# Reading mutations in a minibinder against adenylate kinase

The target is adenylate kinase from *Campylobacter hominis*.

Target sequence: MKNLFLIIGAPGSGKTTDAGCIAQMNQSVAHYSTGDLLRAEVAKDSELGKKIDKIISGGNLVPLEIVINTITSAIHACEKDFIIIDGYPRSVEQMTELDKVLANEYDINLSAVIEVNVSEEVAKERVLGRARGADDNEEVFYNRMKVFVEPIEEIRKFYNEKGIFHSINGERTIEEIVTDINAIIVKKIVQG

Starting binder sequence: QSIYKILENLKEETKILLENGEKEKARKVFQKIKGSPSLMHYFYFMYDDKADEFIEYAEEKLQ

Structure prediction before any mutation:
């Protein structure tokens, strides 16, 4: 039985760093970002990696089926029983497709979905305030933010109705944030 | 040539040039990333937070 945790958050939320810290603190926990998994497949020069590379080289988005199969394959291949994926889902379609896949994957349990919550203003300051002299980055930031904001209420509702959604305040120190996430994950590890 | 390999090579070259103090060469290589909509789309999609970290690092070193 694999126990899956999803960590989501806006650009500038620190979600990837937080997830990495949790995996470093818990030897039974592995962490992957969706991007890392796709890049690892491309780097292998596998048939799937060649397909991913060709799609992205053509300026297209990676099809939903490829993303979900990459995630599920990584979970099954992982030797650890507890897995954090950050950066998935990024759309309502990705969310609903994962739900369908998990209904048929009896060896994978979605244990919690955790949002690292930051205001748009804090996210903007974290992303744009560090990129000095990059005035055009504001449009890029708002486009990235739009991609996050558009599905988020539906995602929150869906996982709340399943009783597995957790929102934590991401406008604190990394130590405080990681402590709260760790408490959620360790509780699920103990309860099985 | 794959966008993954193009981007990884440009990132590594930028990093090496910055570490060697070759700012003007690094700026030209880094601009190949930032000046390409397709590379920037790939960079944010596939690297997310790590793209932000790299861009911040490079821009700080190029100041």
């Amino acid at each position: 039985m694999k126990n899956l945790f999803l960590i989501i958050g806006a650009p500038g939320s620190g979600k990837t760093t937080d997830a990495g810290c949790i995996a470093q603190m818990n030897q039974s926990v592995a962490h992957y970002s969706t991007g890392d998994l796709l890049r690892a497949e491309v780097a292998k020069d596998s048939e799937l990696g060649k397909k991913i590379d060709k799609i992205i080289s053509g300026g297209n988005l990676v099809p939903l089926e490829i993303v979900i199969n990459t995630i599920t394959s990584a979970i099954h291949a992982c030797e650890k029983d507890f897995i954090i994926i950050d950066g998935y889902p990024r759309s309502v379609e990705q969310m609903t497709e994962l739900d369908k896949v998990l209904a048929n994957e009896y060896d994978i349990n979605l244990s919690a979905v955790i949002e690292v919550n930051v205001s748009e203003e804090v996210a903007k300051e974290r992303v744009l305030g560090r990129a000095r002299g990059a005035d055009d980055n504001e449009e890029v930031f708002y486009n990235r933010m739009k991609v996050f904001v558009e599905p988020i209420e539906e995602i929150r509702k869906f996982y709340n109705e399943k009783g597995i959604f957790h929102s934590i305040n991401g406008e604190r120190t990394i130590e405080e944030i990681v402590t709260d996430i760790n408490a959620i994950i360790v509780k699920k590890i103990v309860q099985g | 040539q794959s966008i993954y390999k193009i981007l990884e090579n440009l990132k590594e070259e930028t990093k090496i040039l910055l570490e060697n103090g070759e700012k003007e060469k690094a700026r030209k290589v880094f601009q190949k990333i930032k000046g390409s909509p397709s590379l920037m789309h790939y960079f944010y999609f596939m690297y997310d937070d790590k793209a932000d970290e790299f861009i911040e690092y490079a821009e700080e070193k190029l100041q």

All structures and outcomes here are computed predictions, and none has been verified by measurement.

## 1. Asp49Tyr

Would Asp49Tyr be a gain or a loss for binding? A predicted loss, so the starting design remains the baseline. In the binder's fourth helix, Asp49 forms a salt bridge with target Lys15 and hydrogen-bonds to Thr16. The tyrosine candidate cannot be placed reliably on the target, which suggests that a bulky, neutral ring is a poor substitute for the carboxylate.

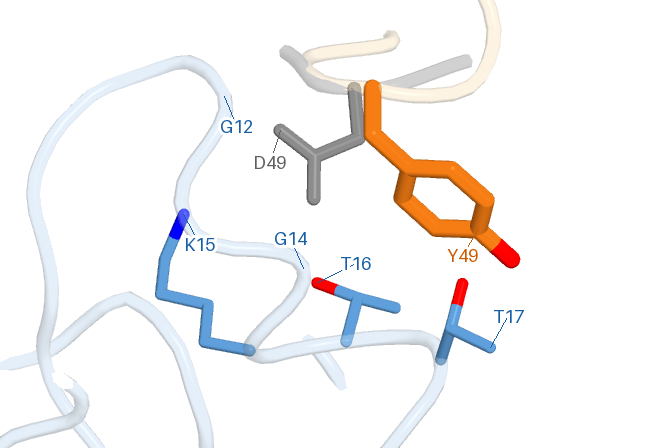
Asp49Tyr beside target Lys15 and Thr16, with the old side chain gray, the new one orange and target residues blue. Here and below, any dashes link polar atoms that lie close in one sampled model; the description keeps to bonds found in a majority of the models.

## 2. Tyr47Gln

Could Tyr47Gln weaken the interaction? Yes, it is predicted to, and Tyr47 stays. This third-helix residue rests against target Arg39, whereas glutamine leaves the binding geometry uncertain. A flat ring probably supports the arginine better than a flexible amide does.

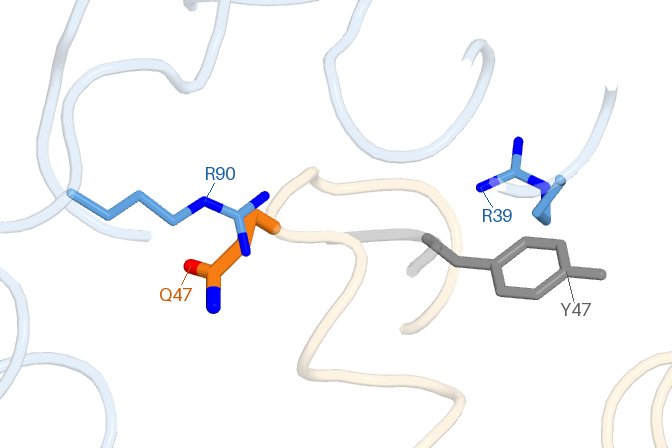
Tyr47Gln, overlaid on the baseline's pose, with target Arg39 and Arg90.

## 3. Lys50Thr

Does the Lys50Thr candidate bind less well than the baseline? No, about as well in the prediction, and Lys50 is retained. From the fourth helix, Lys50 pairs with target Asp36 but also sits near the positive Arg39. Threonine only grazes target Thr16, while binder His41 and Tyr42 gain contacts. Losing an attraction and a repulsion together may roughly cancel out.

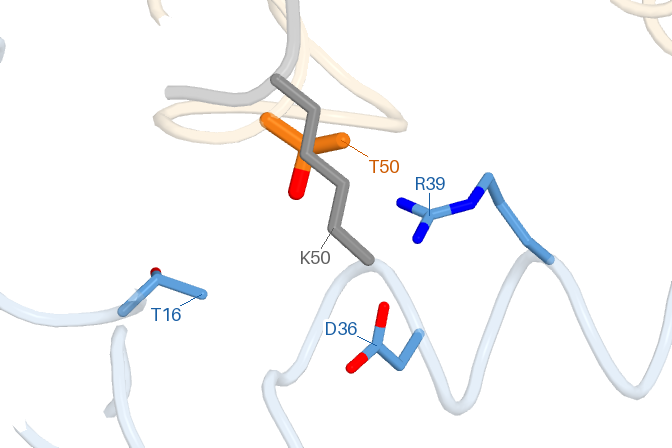
Lys50Thr with target Thr16, Asp36 and Arg39.

## 4. Asp48Asn

Does Asp48Asn help, hurt or make no difference? It hurts modelled binding and is set aside. Asp48, in the loop between the binder's third and fourth helices, forms salt bridges with target Lys15 and Arg144. Asparagine has a similar shape but no charge, and yields no dependable pose. The charge appears valuable despite the target's nearby Asp86.

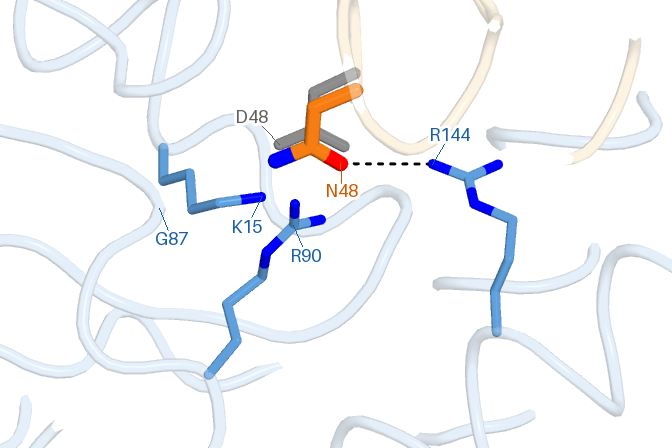
Asp48Asn with target Lys15, Arg90 and Arg144.

## 5. Tyr44Leu, Asp49Glu and Glu56Gln

Would you keep or drop a candidate combining Tyr44Leu, Asp49Glu and Glu56Gln? Keep it; predicted binding improves, and it becomes the baseline.

In the third helix, Leu44 retains tyrosine's contact with target Arg144 but loses Val140. Glu49 gives up the salt bridge to target Lys15 and hydrogen-bonds along the backbone from Gly12 to Thr16, the kind of glycine-rich loop whose NH groups readily hold an anion. Position 56, in the fourth helix, stays peripheral, while binder Ile3 and His41 gain contacts. Because the mutations arrive together, none can take the credit alone.

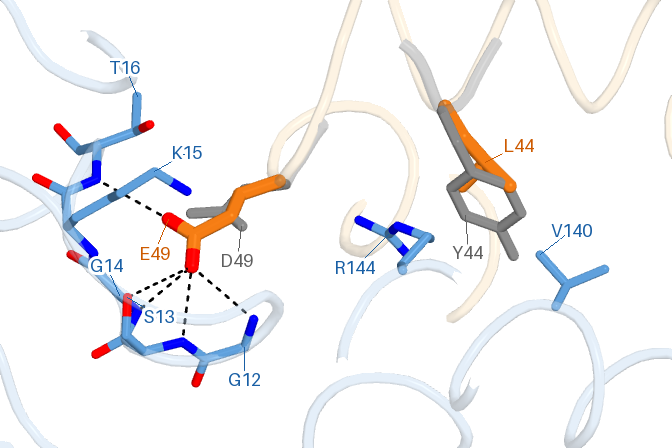
Asp49Glu and Tyr44Leu with target Gly12 to Thr16, Val140 and Arg144.

## 6. Tyr4Glu

If Tyr4Glu went into the binder, would the complex be more or less stable? Much less stable, by prediction, so Tyr4 stays. In the first helix, its ring lies against target Arg39, Val42 and Ala43, and its backbone bonds to Asp53. With glutamate, no convincing arrangement emerges. A charge is probably costly on this largely nonpolar patch, even with an arginine close by.

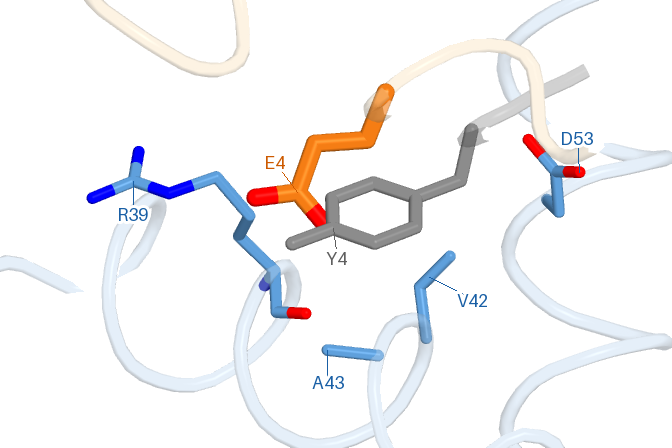
Tyr4Glu with target Arg39, Val42, Ala43 and Asp53.

## 7. Ile3Thr

Would Ile3Thr bring a gain or a loss? A large predicted gain, which is carried forward. In the first helix, Ile3 simply leans on target Ser57. Threonine hydrogen-bonds to that serine and preserves the backbone bond to target Asp53. Matching one hydroxyl with another plausibly explains the benefit, although binder Lys34 also gains a hydrogen bond to target Asn137.

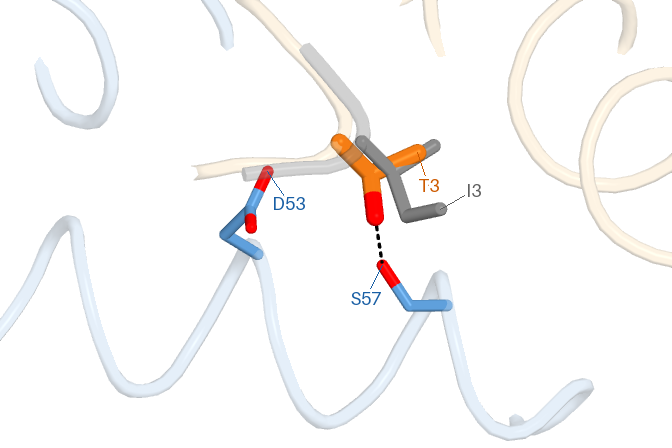
Ile3Thr with target Asp53 and Ser57.

## 8. Glu49Asp

Could Glu49Asp weaken the interaction? Unlikely; it is expected to stay similar, and the baseline keeps Glu49. The shorter aspartate reaches less of the target loop's backbone but recovers the Lys15 salt bridge and the bond to the Thr16 side chain. The two acids seem to offer comparable ways of holding this loop.

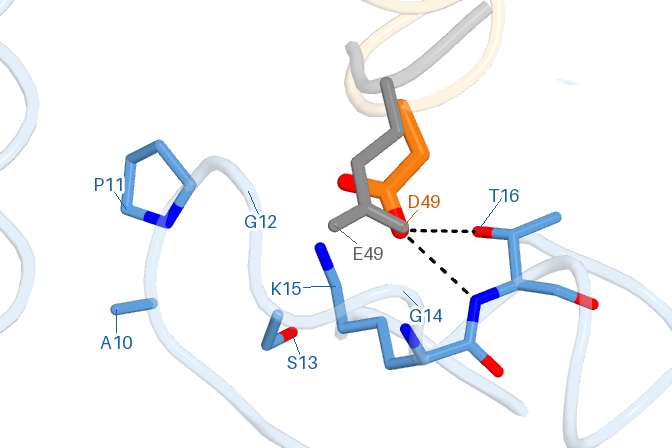
Glu49Asp with the target loop from Ala10 to Thr16.

## 9. Glu49Arg

Does the Glu49Arg candidate bind less well than the baseline? Yes, far less well in the model, and it is dropped. Arginine exchanges the backbone bonds along target Gly12 to Thr16 for a hydrogen bond to Thr17. Binder Tyr4 also loses touch with target Arg39, as does binder Lys34 with target Asn137. A positive charge presumably fits poorly among backbone NH groups and beside target Lys15.

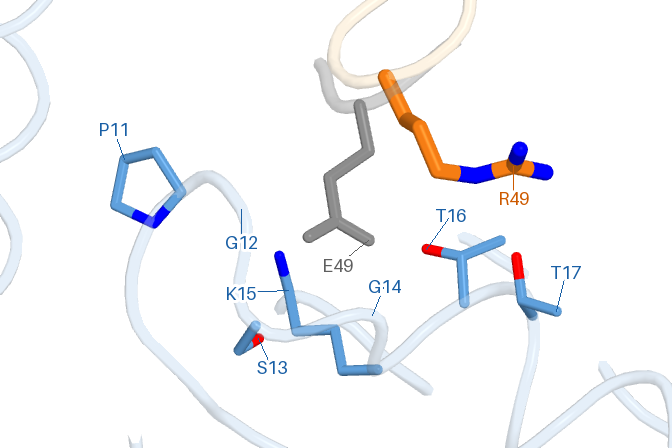
Glu49Arg with target Pro11 to Thr17.

## 10. Asp48His, Glu49Ser and Asp52Glu

How would you rate Asp48His, Glu49Ser and Asp52Glu together: helpful, harmful or neutral? Very harmful to predicted binding, so none is kept. In the baseline, Asp48 pairs with target Lys15 and Arg144, Glu49 holds the glycine-rich loop, and fourth-helix Asp52 meets target Val127 and pairs with Arg144. The candidate has no trustworthy placement. Removing two negative charges is a likely cause, but the individual effects cannot be separated.

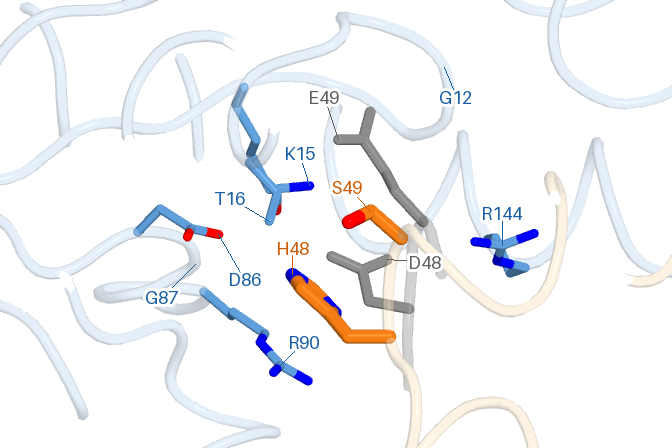
Glu49Ser and Asp48His, overlaid on the baseline's pose, with target Lys15, Thr16, Arg90 and Arg144.

## 11. Phe45Val

Would you keep Phe45Val or drop it? Keep it; computed binding improves, making this the new baseline. In the third helix, Phe45 touches target Ile56, Leu61 and Val62, while valine reaches only Ile56. However, binder His41 gains a hydrogen bond to the backbone of target Gly59, and binder Met46 now meets target Ile52. The smaller side chain may let its neighbors settle more closely.

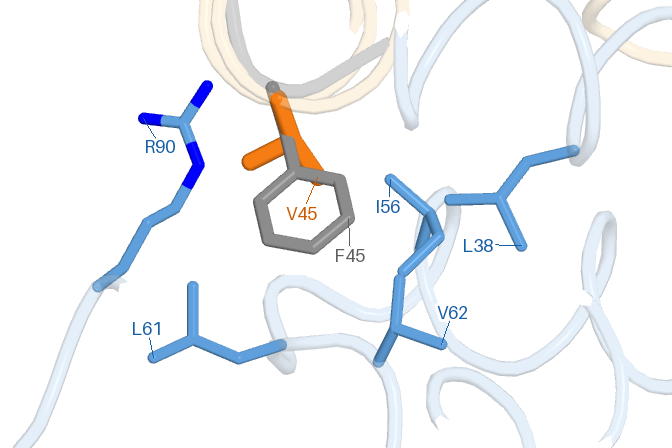
Phe45Val with target Ile56, Leu61 and Val62.

## 12. Tyr42Trp

With Tyr42Trp, would the complex be more or less stable? Less stable, the model predicts, so Tyr42 remains. This third-helix tyrosine hydrogen-bonds to target Asp53 and nestles against Asp53 and Ile56. Tryptophan retains those interactions and adds target Arg39, Val42 and Ser57. The contacts do not explain the loss.

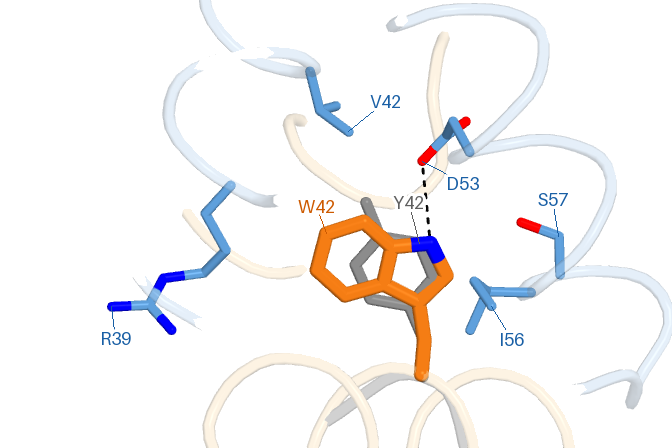
Tyr42Trp with target Arg39, Val42, Asp53, Ile56 and Ser57.

## 13. Tyr4Phe

Is Tyr4Phe a gain or a loss for binding? Neither, by prediction, and the baseline stands. Phenylalanine covers target Arg39, Val42 and Ala43 as tyrosine does, and keeps the backbone bond to Asp53. The tyrosine hydroxyl therefore looks dispensable.

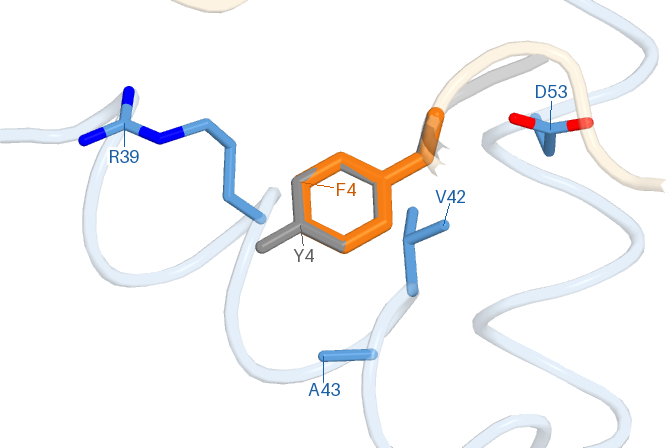
Tyr4Phe with target Arg39, Val42, Ala43 and Asp53.

## 14. Gln56Phe

Could Gln56Phe weaken the interaction? Probably not; modelled binding stays similar, and Gln56 is retained. Glutamine only skims target Arg126, Val127 and Gly129, while phenylalanine sits against Gly129. That closer contact at the rim of the interface apparently adds little.

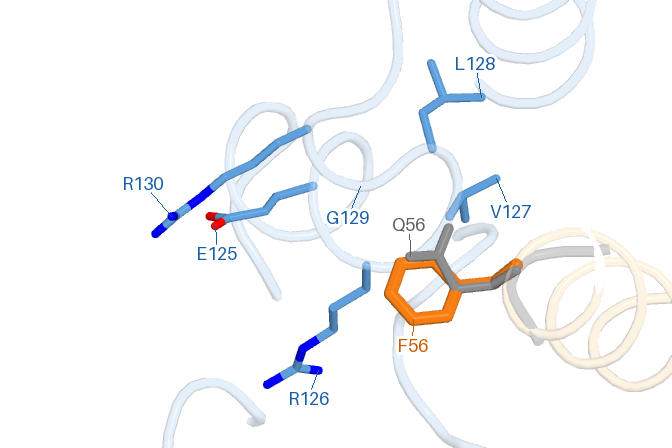
Gln56Phe with target Glu125 to Arg130.

## 15. Tyr4Met

Does the Tyr4Met candidate bind less well than the baseline? No, it is expected to bind about as well, and Tyr4 stays. Methionine preserves the contacts with target Arg39, Val42 and Ala43 and the backbone bond to Asp53. Taken with phenylalanine and glutamate, this suggests that the position needs nonpolar bulk, with or without a ring.

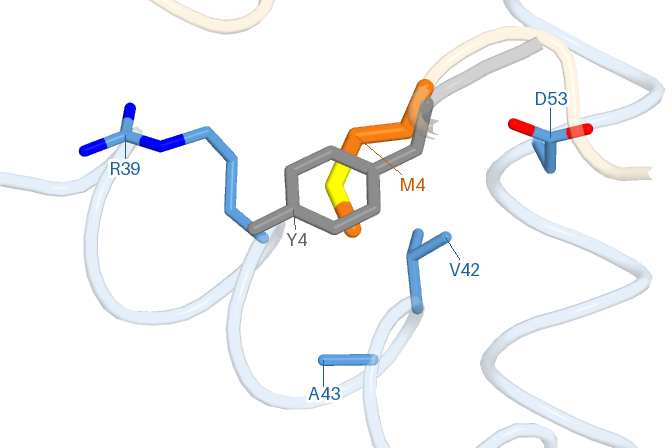
Tyr4Met with target Arg39, Val42, Ala43 and Asp53.

## 16. Glu49Asp alongside Val45

Now that the binder carries Val45, is Glu49Asp helpful, harmful or neutral? Neutral again in the prediction, so Glu49 remains. Aspartate trades glutamate's broad hold on the target loop, including a bond to Ser13, for a salt bridge with Lys15 and hydrogen bonds to Thr16. Charge seems to matter more here than length.

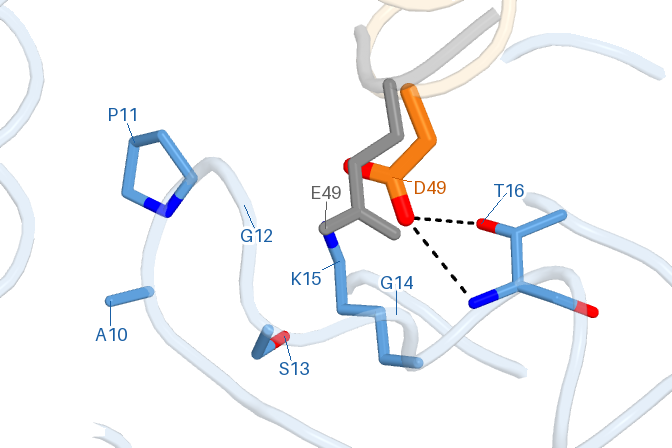
Glu49Asp with target Ala10 to Thr16, including Ser13 and Lys15.

## What this target wants

The best design carries Ile3Thr, Tyr44Leu, Phe45Val, Asp49Glu and Glu56Gln. Its interface is confidently modelled, and it is predicted to bind far better than the start.

Final binder sequence: QSTYKILENLKEETKILLENGEKEKARKVFQKIKGSPSLMHYFLVMYDEKADEFIQYAEEKLQ

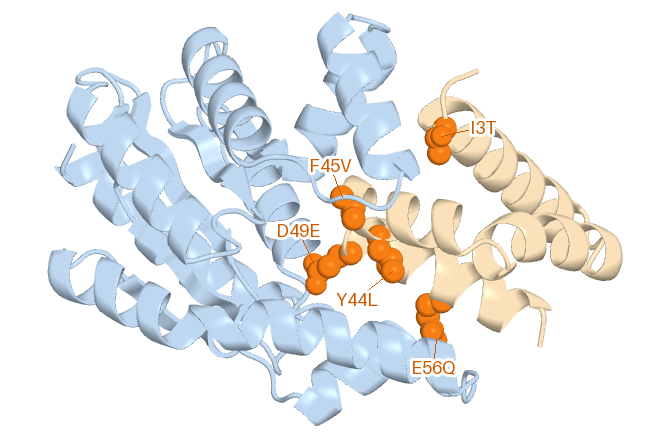
The final complex, with the target pale blue, the binder pale orange and side chains that differ from the start as orange spheres.

The predictions favor an acidic cluster on the binder. Asp48 pairs with target Lys15, Arg90 and Arg144, either glutamate or aspartate at 49 holds the glycine-rich loop, and Asp52, never varied alone, also pairs with Arg144.

Against the target helices bearing Arg39 and Ile56, they favor a sizeable hydrophobic side chain at binder position 4, tyrosines at 42 and 47, a small hydrogen-bonding threonine at 3 and a compact valine at 45. Binder His41 and Met46 add contacts but are untested, while positions 50 and 56 appear tolerant.

The predictions argue against neutralizing Asp48, placing an aromatic or positive residue at 49, putting an acid at 4, or replacing the ring at 47 with an amide. They also caution against adding bulk for its own sake: at both 42 and 45, the larger side chain touches more of the target yet gives weaker predicted binding.